# An antibody Fv against a Helicobacter glycosyltransferase 2-like protein

The surface covered by this antibody consisted mainly of two helices and a short loop, in which acidic and basic side chains mingled with hydrophobic ones. It belonged to a glycosyltransferase 2-like domain-containing protein from Helicobacter, and the sequence used may represent only one domain.

Target: MNPFFYIIVPIYNVQTYLHQCLDSLINQTYTHFKAILINDGSTDLSGQIAQEYCDKDSRFTKLNIASSGFCVVS

Starting Fv: VH: EVQLLESGGDLIQPGGSLRLSCAASGVTVSKVGMSWVRQAPGKGLEWVSIIYPKGKTYYADSVKGRFTISRDNSKNTLYLQMHSLRAEDTAVYYCARNTFMNAMDVWGKGTTVTVSS VL: DIVMTQSPSFLSASVGDRVTITCRASQGITYALAWYQQKPGKAPKLLIQAASSLQSGVPSRFSGSGSGTEFTLTISSLQPEDFATYYCQQTYVTPYTFGQGTKVEIK

Co-folded model of the target and the binder:
Amino acid sequence: MNPFFYIIVPIYNVQTYLHQCLDSLINQTYTHFKAILINDGSTDLSGQIAQEYCDKDSRFTKLNIASSGFCVVS
Amino acid sequence: EVQLLESGGDLIQPGGSLRLSCAASGVTVSKVGMSWVRQAPGKGLEWVSIIYPKGKTYYADSVKGRFTISRDNSKNTLYLQMHSLRAEDTAVYYCARNTFMNAMDVWGKGTTVTVSS
Amino acid sequence: DIVMTQSPSFLSASVGDRVTITCRASQGITYALAWYQQKPGKAPKLLIQAASSLQSGVPSRFSGSGSGTEFTLTISSLQPEDFATYYCQQTYVTPYTFGQGTKVEIK
Repeated sequence: MNPFFYIIVPIYNVQTYLHQCLDSLINQTYTHFKAILINDGSTDLSGQIAQEYCDKDSRFTKLNIASSGFCVVS
Repeated sequence: EVQLLESGGDLIQPGGSLRLSCAASGVTVSKVGMSWVRQAPGKGLEWVSIIYPKGKTYYADSVKGRFTISRDNSKNTLYLQMHSLRAEDTAVYYCARNTFMNAMDVWGKGTTVTVSS
Repeated sequence: DIVMTQSPSFLSASVGDRVTITCRASQGITYALAWYQQKPGKAPKLLIQAASSLQSGVPSRFSGSGSGTEFTLTISSLQPEDFATYYCQQTYVTPYTFGQGTKVEIK
């Protein structure tokens, strides 16, 4: 049985790094994971980039949270 | 080997409707991004639309509200439904498979849409 | 939308020349850029993605470089089959816009 991992990726105004970060997760040799992309009210293209990764790869899920909270997804 | 074949291009009057088809083989259309790109006579390439594996769609502003990209997974076929056609929609329409980096590595040979009175 | 501007729009060159085509983005797109070749009456062909990653089957005389807003496609020694129109495309966010194209003609 291969273990399954959840990876939490906090996102706030990081459009310049986000492709590289998410591509590195995709290119890992271990593929049994789900990445939870937590967009904390970004005002740049971070939210759109995150959404489009979620649209193309089922291992990614995006959450938009209020500044005072966190979400747990299983 | 991956192959894409467009069909359904025609001569149509302004305001008309047309549906383009893209039959795919060697790739499962529901597992990759699939795009439509068009090229007006003597002009450059214009990206039109994409459908992602989860079914989310995006459009160029020039076609938003008039064109709908879709797929039929049982037929492994991509569609572009076009409504309210205008003269500026006259083009060769290509379907393409997106790479994971969002480029387009496999293209059909195109189908021609002409919108004229 | 991210506007992609190619330079030059038109280029006349001889077989054996080194050819450089530039693509500029209206905002930073990191490495998210693709280059295509198109010959008359044919579908485009992907040459390079992610700014510098050469596609399988593409001759090594083609190379790409750049990041951020400035990108180049270089053909180190132009061959007869390289006379075509070249397009860049940003692959950063939808809409995935193309440059206007650069036509490379025989001198």

All structures, and every rise or fall in binding, came from computation and were not checked by experiment. Antibody residues are labelled HC (heavy chain) or LC (light chain) and numbered sequentially along each chain; residues without a chain label belong to the target.

At the start, the light chain lay across the loop at Gln15 and Thr16, the first helix around His19 and Asp23, and the second helix from Leu45 to Glu52. The heavy chain covered the end of the second helix, around Asp55 and Lys56, and reached over to Asp23 and Ile26. Each mutant was compared with the incumbent, the best design up to that point.

## The aromatic side chains and their polar neighbours

LC Tyr92→Asn + LC Tyr96→Met was predicted to leave binding about the same. LC Tyr92 had packed against His19, Leu45 and Ile49 and hydrogen-bonded to the Gln15 backbone, whereas asparagine held only His19, through hydrogen bonds. Methionine gave up the bond from LC Tyr96 to Glu52. HC Tyr52 picked up contacts with Glu52, perhaps offsetting these losses, and the starting design remained the incumbent.

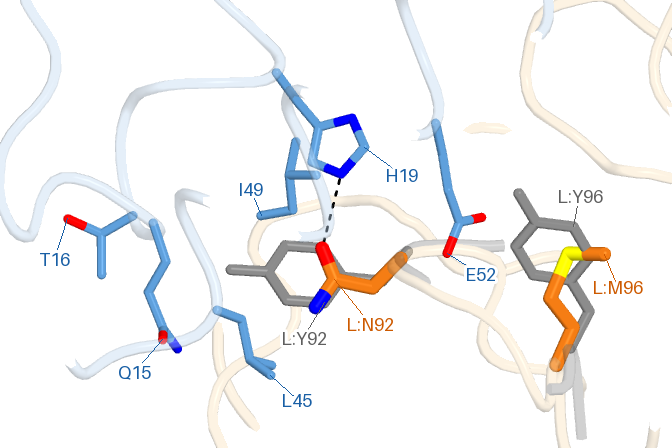
LC Tyr92→Asn + LC Tyr96→Met near Gln15, His19, Leu45, Ile49 and Glu52, with old side chains gray, new ones orange and target residues blue. Dashes in these pictures mark polar contacts in a single prediction; the discussion ignores those that don't recur across predictions.

HC Tyr58→Lys + LC Tyr31→Ser was predicted to diminish binding sharply and was dropped. HC Tyr58 had rested on Glu52 and hydrogen-bonded to Asp55, while LC Tyr31 had lain against His19 and Gln20, bonding to their backbone and to Asp23. The mutant could not be placed reliably, so the cost of losing each ring was unclear.

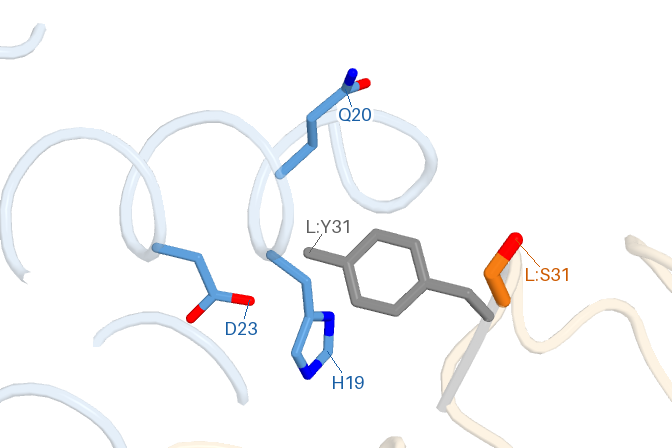
LC Tyr31→Ser beside His19, Gln20 and Asp23.

With LC Thr94→Ser, predicted binding was essentially unchanged, and threonine stayed. Serine preserved the backbone hydrogen bonds to Gln48 and Glu52, and its hydroxyl reached both residues. Packing on Glu52 disappeared with the methyl group, while HC Phe100 gained contact with Tyr53, apparently an even trade.

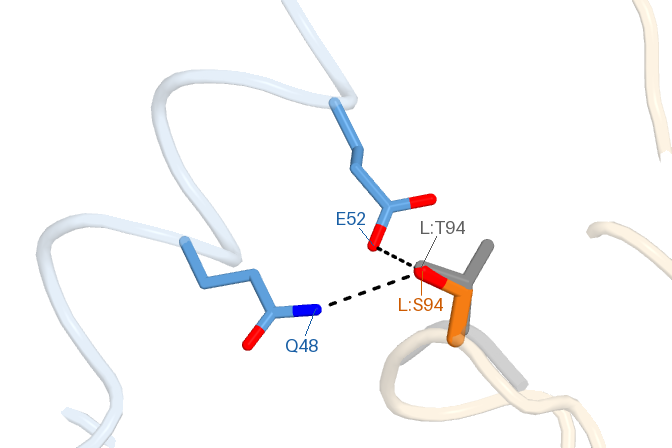
LC Thr94→Ser beside Gln48 and Glu52.

HC Lys54→Gly also made no appreciable difference to predicted binding and was not kept. The lysine had hydrogen-bonded to the backbone of Cys54 and Phe60 and packed along Cys54, Asp55 and Ser58; glycine merely grazed Asp55. A long, flexible side chain pays to be held still, which may explain why those contacts seemed worth so little.

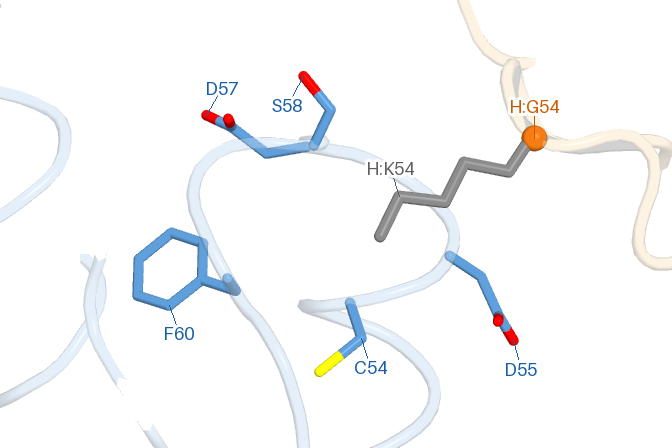
HC Lys54→Gly near Cys54, Asp55, Ser58 and Phe60.

A steep drop in binding was predicted for HC Tyr52→Glu + LC Tyr31→Lys + LC Tyr92→Phe, which was discarded. No trustworthy pose emerged. Plausibly, glutamate was unwelcome where HC Tyr52 had packed on the acidic Asp55, and lysine could not reproduce the flat fit of LC Tyr31 on the first helix. The effect of removing the LC Tyr92 hydroxyl could not be separated from these.

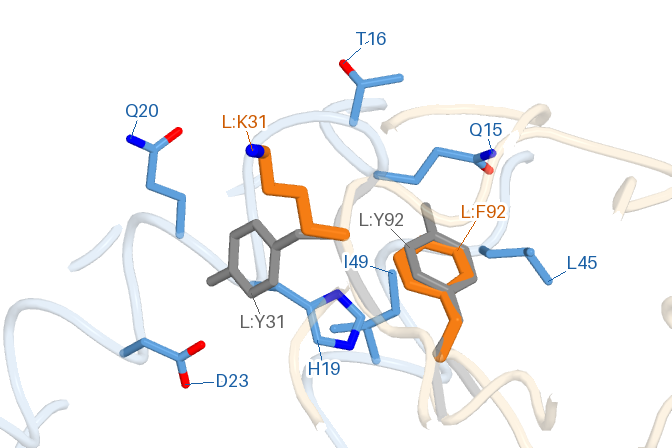
LC Tyr92→Phe and LC Tyr31→Lys, laid onto the earlier design's pose, near Gln15, His19, Asp23, Leu45 and Ile49.

## Asp23 and the patch around His19

LC Ala32→Lys was predicted to boost binding and became the incumbent. Alanine had made no lasting contact, but lysine was long enough to pack on His19 and form a salt bridge with Asp23. Its charge also came close to that of Lys56, a repulsion that the new contacts seemed to outweigh.

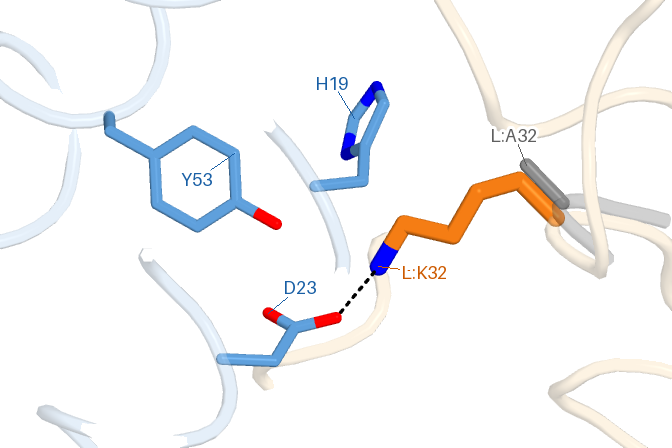
LC Ala32→Lys with His19, Asp23 and Tyr53.

HC Phe100→Leu + LC Thr91→Leu + LC Tyr92→Phe brought a further predicted boost in binding, and all three mutations were carried forward. HC Leu100 retained the packing on Ile26 and the backbone hydrogen bond to Lys56, but no longer pressed against Lys56 and Asp57. LC Leu91, like threonine, only brushed His19. LC Phe92 packed against Gln15 instead of hydrogen-bonding to it and still covered His19, Leu45 and Ile49, while LC Val93 gained contact with Leu45. A better hydrophobic fit was a possible explanation, though no single mutation could be credited.

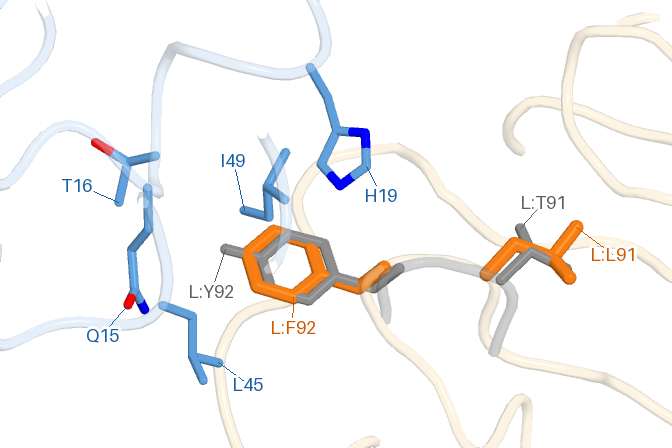
LC Tyr92→Phe and LC Thr91→Leu near Gln15, His19, Leu45 and Ile49.

HC Asn102→Asp + LC Thr30→Lys + LC Val93→Ile was predicted to diminish binding severely and was rejected. In the incumbent, HC Asn102 had scarcely reached Lys56, LC Thr30 had sat against Thr16, and LC Val93 had fitted against Leu45, Gln48 and Ile49. The larger light-chain residues may have crowded those sites, but without a dependable model this remained conjecture.

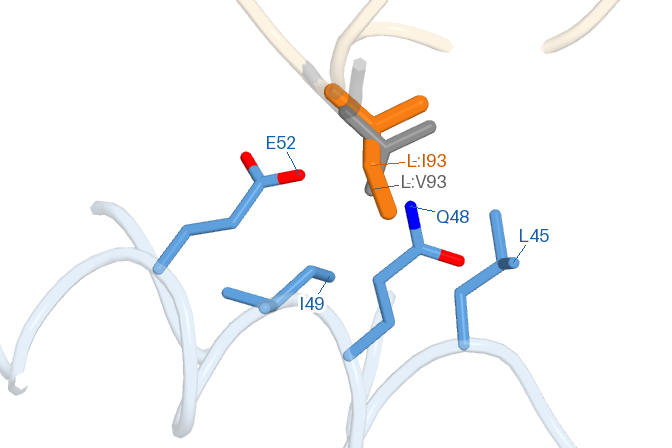
LC Val93→Ile near Leu45, Gln48, Ile49 and Glu52.

For HC Tyr52→Phe + LC Thr30→Arg + LC Phe92→Leu, predicted binding again fell heavily, and the incumbent stood. The mutations removed a hydroxyl from the ring lying on Asp55 and Lys56, placed a long cation by Thr16, and took away the ring over His19. The pose was too uncertain to interpret. This mutant and the previous one both had a large basic residue at LC 30, making it a suspect, though it was never tested alone.

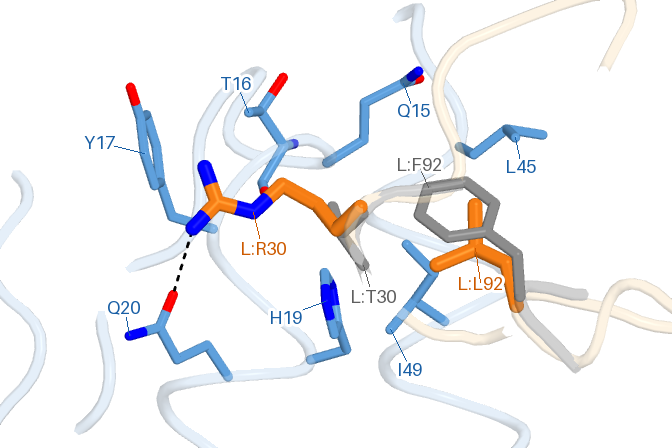
LC Phe92→Leu and LC Thr30→Arg near Gln15, Thr16, His19, Leu45 and Ile49.

## The end of the second helix

HC Lys56→Tyr + HC Tyr58→Lys was predicted to diminish binding and was set aside. The new tyrosine packed on Asp55 much as its predecessor had. HC Lys58, however, made only glancing contact with Glu52 and Asp55, losing the ring's packing and hydrogen bond, and LC Tyr96 let go of Glu52. Placing a positive charge near two acids did not appear to replace a well-seated tyrosine.

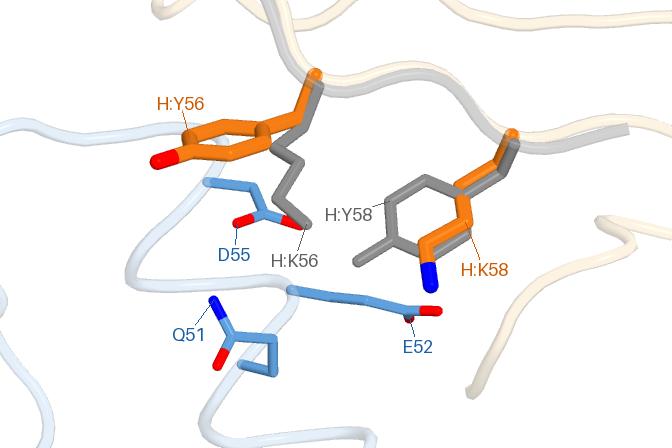
HC Tyr58→Lys and HC Lys56→Tyr near Gln51, Glu52 and Asp55.

Weaker binding was also predicted for HC Pro53→Trp + HC Asn102→Trp, so neither was adopted. HC Trp53 extended the proline's contact with Lys56 to Asp57 and Ser58 and hydrogen-bonded to the Lys56 backbone, while HC Trp102 packed on Lys56. Elsewhere, HC Leu100 lost its backbone bond to Lys56, LC Val93 left Leu45 and LC Tyr96 released Glu52. The added bulk may have disturbed the overall fit.

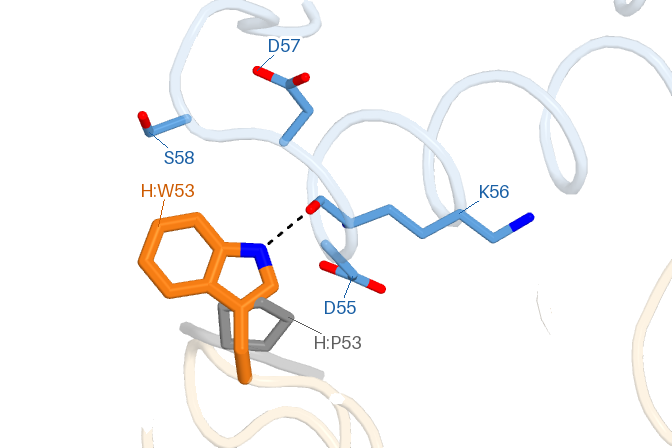
HC Pro53→Trp beside Asp55, Lys56, Asp57 and Ser58.

On its own, HC Asn102→Asp left predicted binding about level and did not displace the incumbent. Aspartate turned a marginal contact with Lys56 into a salt bridge, but the bond from LC Tyr96 to Glu52 was lost. Exposed charge pairs often gain little, because both partners must shed water. The result also suggested that aspartate alone had not caused the steep decline of the triple mutant containing it.

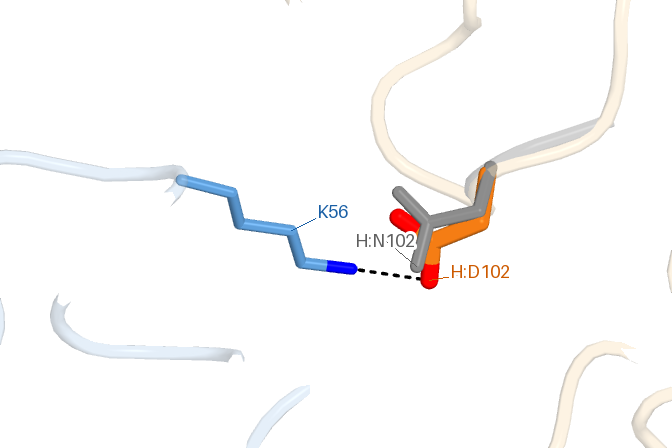
HC Asn102→Asp beside Lys56.

HC Asn102→Trp was likewise predicted to have little effect on binding and was not retained. The indole packed on Lys56, while HC Leu100 lost its backbone bond there, HC Met101 slipped off Asp23 and LC Val93 off Leu45. Since this mutation was tolerated alone, the double tryptophan mutant had probably suffered from replacing HC Pro53, or from the combination.

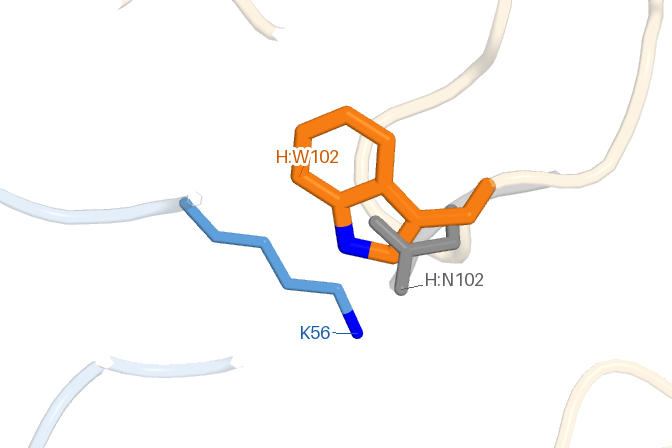
HC Asn102→Trp beside Lys56.

HC Lys54→Ser + HC Asn102→Asp was predicted to boost binding, and the pair entered the incumbent. The lysine had been leaning on Cys54 and Ser58. Serine instead settled against Asp55, hydrogen-bonding to both its backbone and side chain. HC Asp102 again paired with Lys56, and LC Tyr96 again lost Glu52. As aspartate alone had been neutral, the gain probably came from serine, possibly in cooperation with it. A short hydroxyl side chain can grip a carboxylate with little loss of freedom, something glycine could not offer.

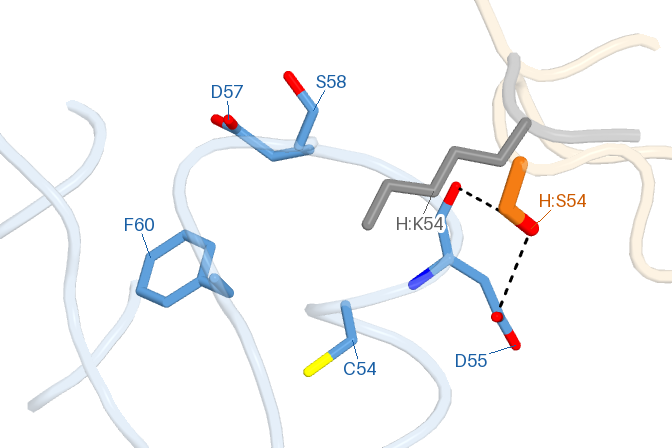
HC Lys54→Ser near Cys54, Asp55, Ser58 and Phe60.

## CDR-H3 and the rim of the site

Predicted binding held roughly steady with HC Met101→Ser, and methionine remained. Its packing on Asp23 was replaced by a faint contact with Lys56. A nonpolar side chain lying against a carboxylate had presumably contributed little.

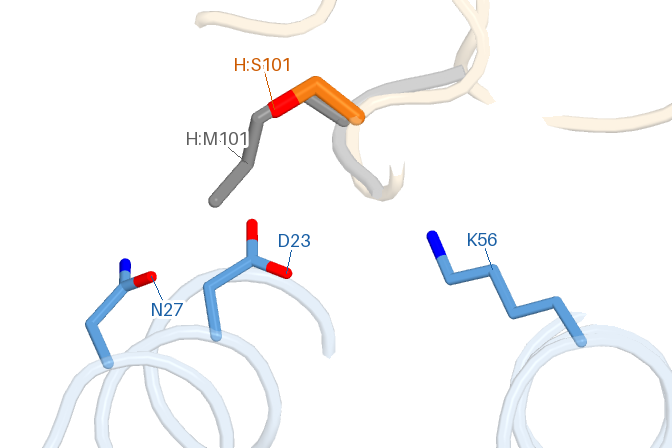
HC Met101→Ser near Asp23, Asn27 and Lys56.

HC Leu100→Phe + LC Thr94→Ser was predicted to diminish binding and was not taken up. Phenylalanine kept the contact with Ile26 and the backbone bond to Lys56, and also reached Asn27. Serine again exchanged packing on Glu52 for a further bond to Gln48, and LC Tyr96 regained Glu52. These contacts did not explain the decline. Serine had been neutral in the starting design, which hinted that leucine suited HC 100 better.

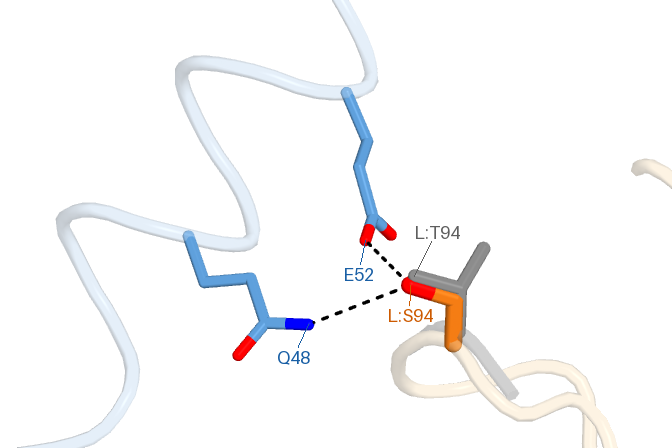
LC Thr94→Ser with Gln48 and Glu52.

HC Pro53→Lys + HC Leu100→Phe + LC Thr94→Ser also lowered predicted binding relative to the incumbent, which was retained. Lysine only skimmed Asp55 and Lys56 where proline had packed on Lys56, and the neighbouring HC Ser54 lost its bond to the Asp55 side chain. HC Phe100 kept its backbone bond but missed Ile26; LC Ser94 and LC Tyr96 behaved as in the preceding mutant. Proline may have helped shape CDR-H2, although the other two mutations were already unfavorable without its loss.

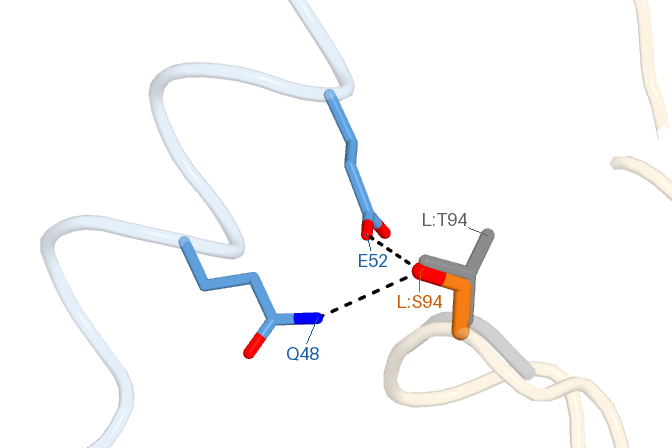
LC Thr94→Ser next to Gln48 and Glu52.

## What the surface asks of a binder

The best design combined HC Lys54→Ser + HC Phe100→Leu + HC Asn102→Asp + LC Ala32→Lys + LC Thr91→Leu + LC Tyr92→Phe. It was predicted to bind far better than the starting Fv, with moderate confidence in the modelled interface.

Final Fv: VH: EVQLLESGGDLIQPGGSLRLSCAASGVTVSKVGMSWVRQAPGKGLEWVSIIYPSGKTYYADSVKGRFTISRDNSKNTLYLQMHSLRAEDTAVYYCARNTLMDAMDVWGKGTTVTVSS VL: DIVMTQSPSFLSASVGDRVTITCRASQGITYKLAWYQQKPGKAPKLLIQAASSLQSGVPSRFSGSGSGTEFTLTISSLQPEDFATYYCQQLFVTPYTFGQGTKVEIK

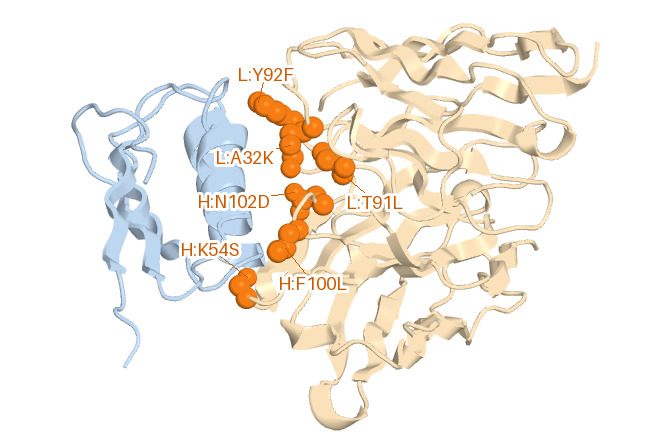
The final complex, with the target pale blue, the binder pale orange and side chains that differ from the start as orange spheres.

On the first helix, the predictions favored a lysine at LC 32 to pair with Asp23, the only gain isolated by a single mutation. They also favored designs with tyrosine at LC 31 against His19 and Gln20, phenylalanine at LC 92 over His19, Leu45 and Ile49, and leucine at HC 100 against Ile26. On the second helix, they favored a small hydroxyl residue at HC 54 and tyrosines at HC 52 and HC 58 around Asp55, with aspartate at HC 102 facing Lys56 as the serine's companion. LC 94 held Gln48 and Glu52 largely through its backbone, while HC Met101 and the hydrogen bond from LC Tyr96 seemed dispensable.

The predictions disfavored mutants that put long cations at LC 30, replaced HC Pro53, or exchanged the tyrosines at LC 31, HC 52 or HC 58, although all these changes came in combinations. Overall, they favored keeping the rings seated on the helices and meeting Asp23 and Asp55 with polar side chains of the right length; extra bulk or an extra contact was not enough in itself.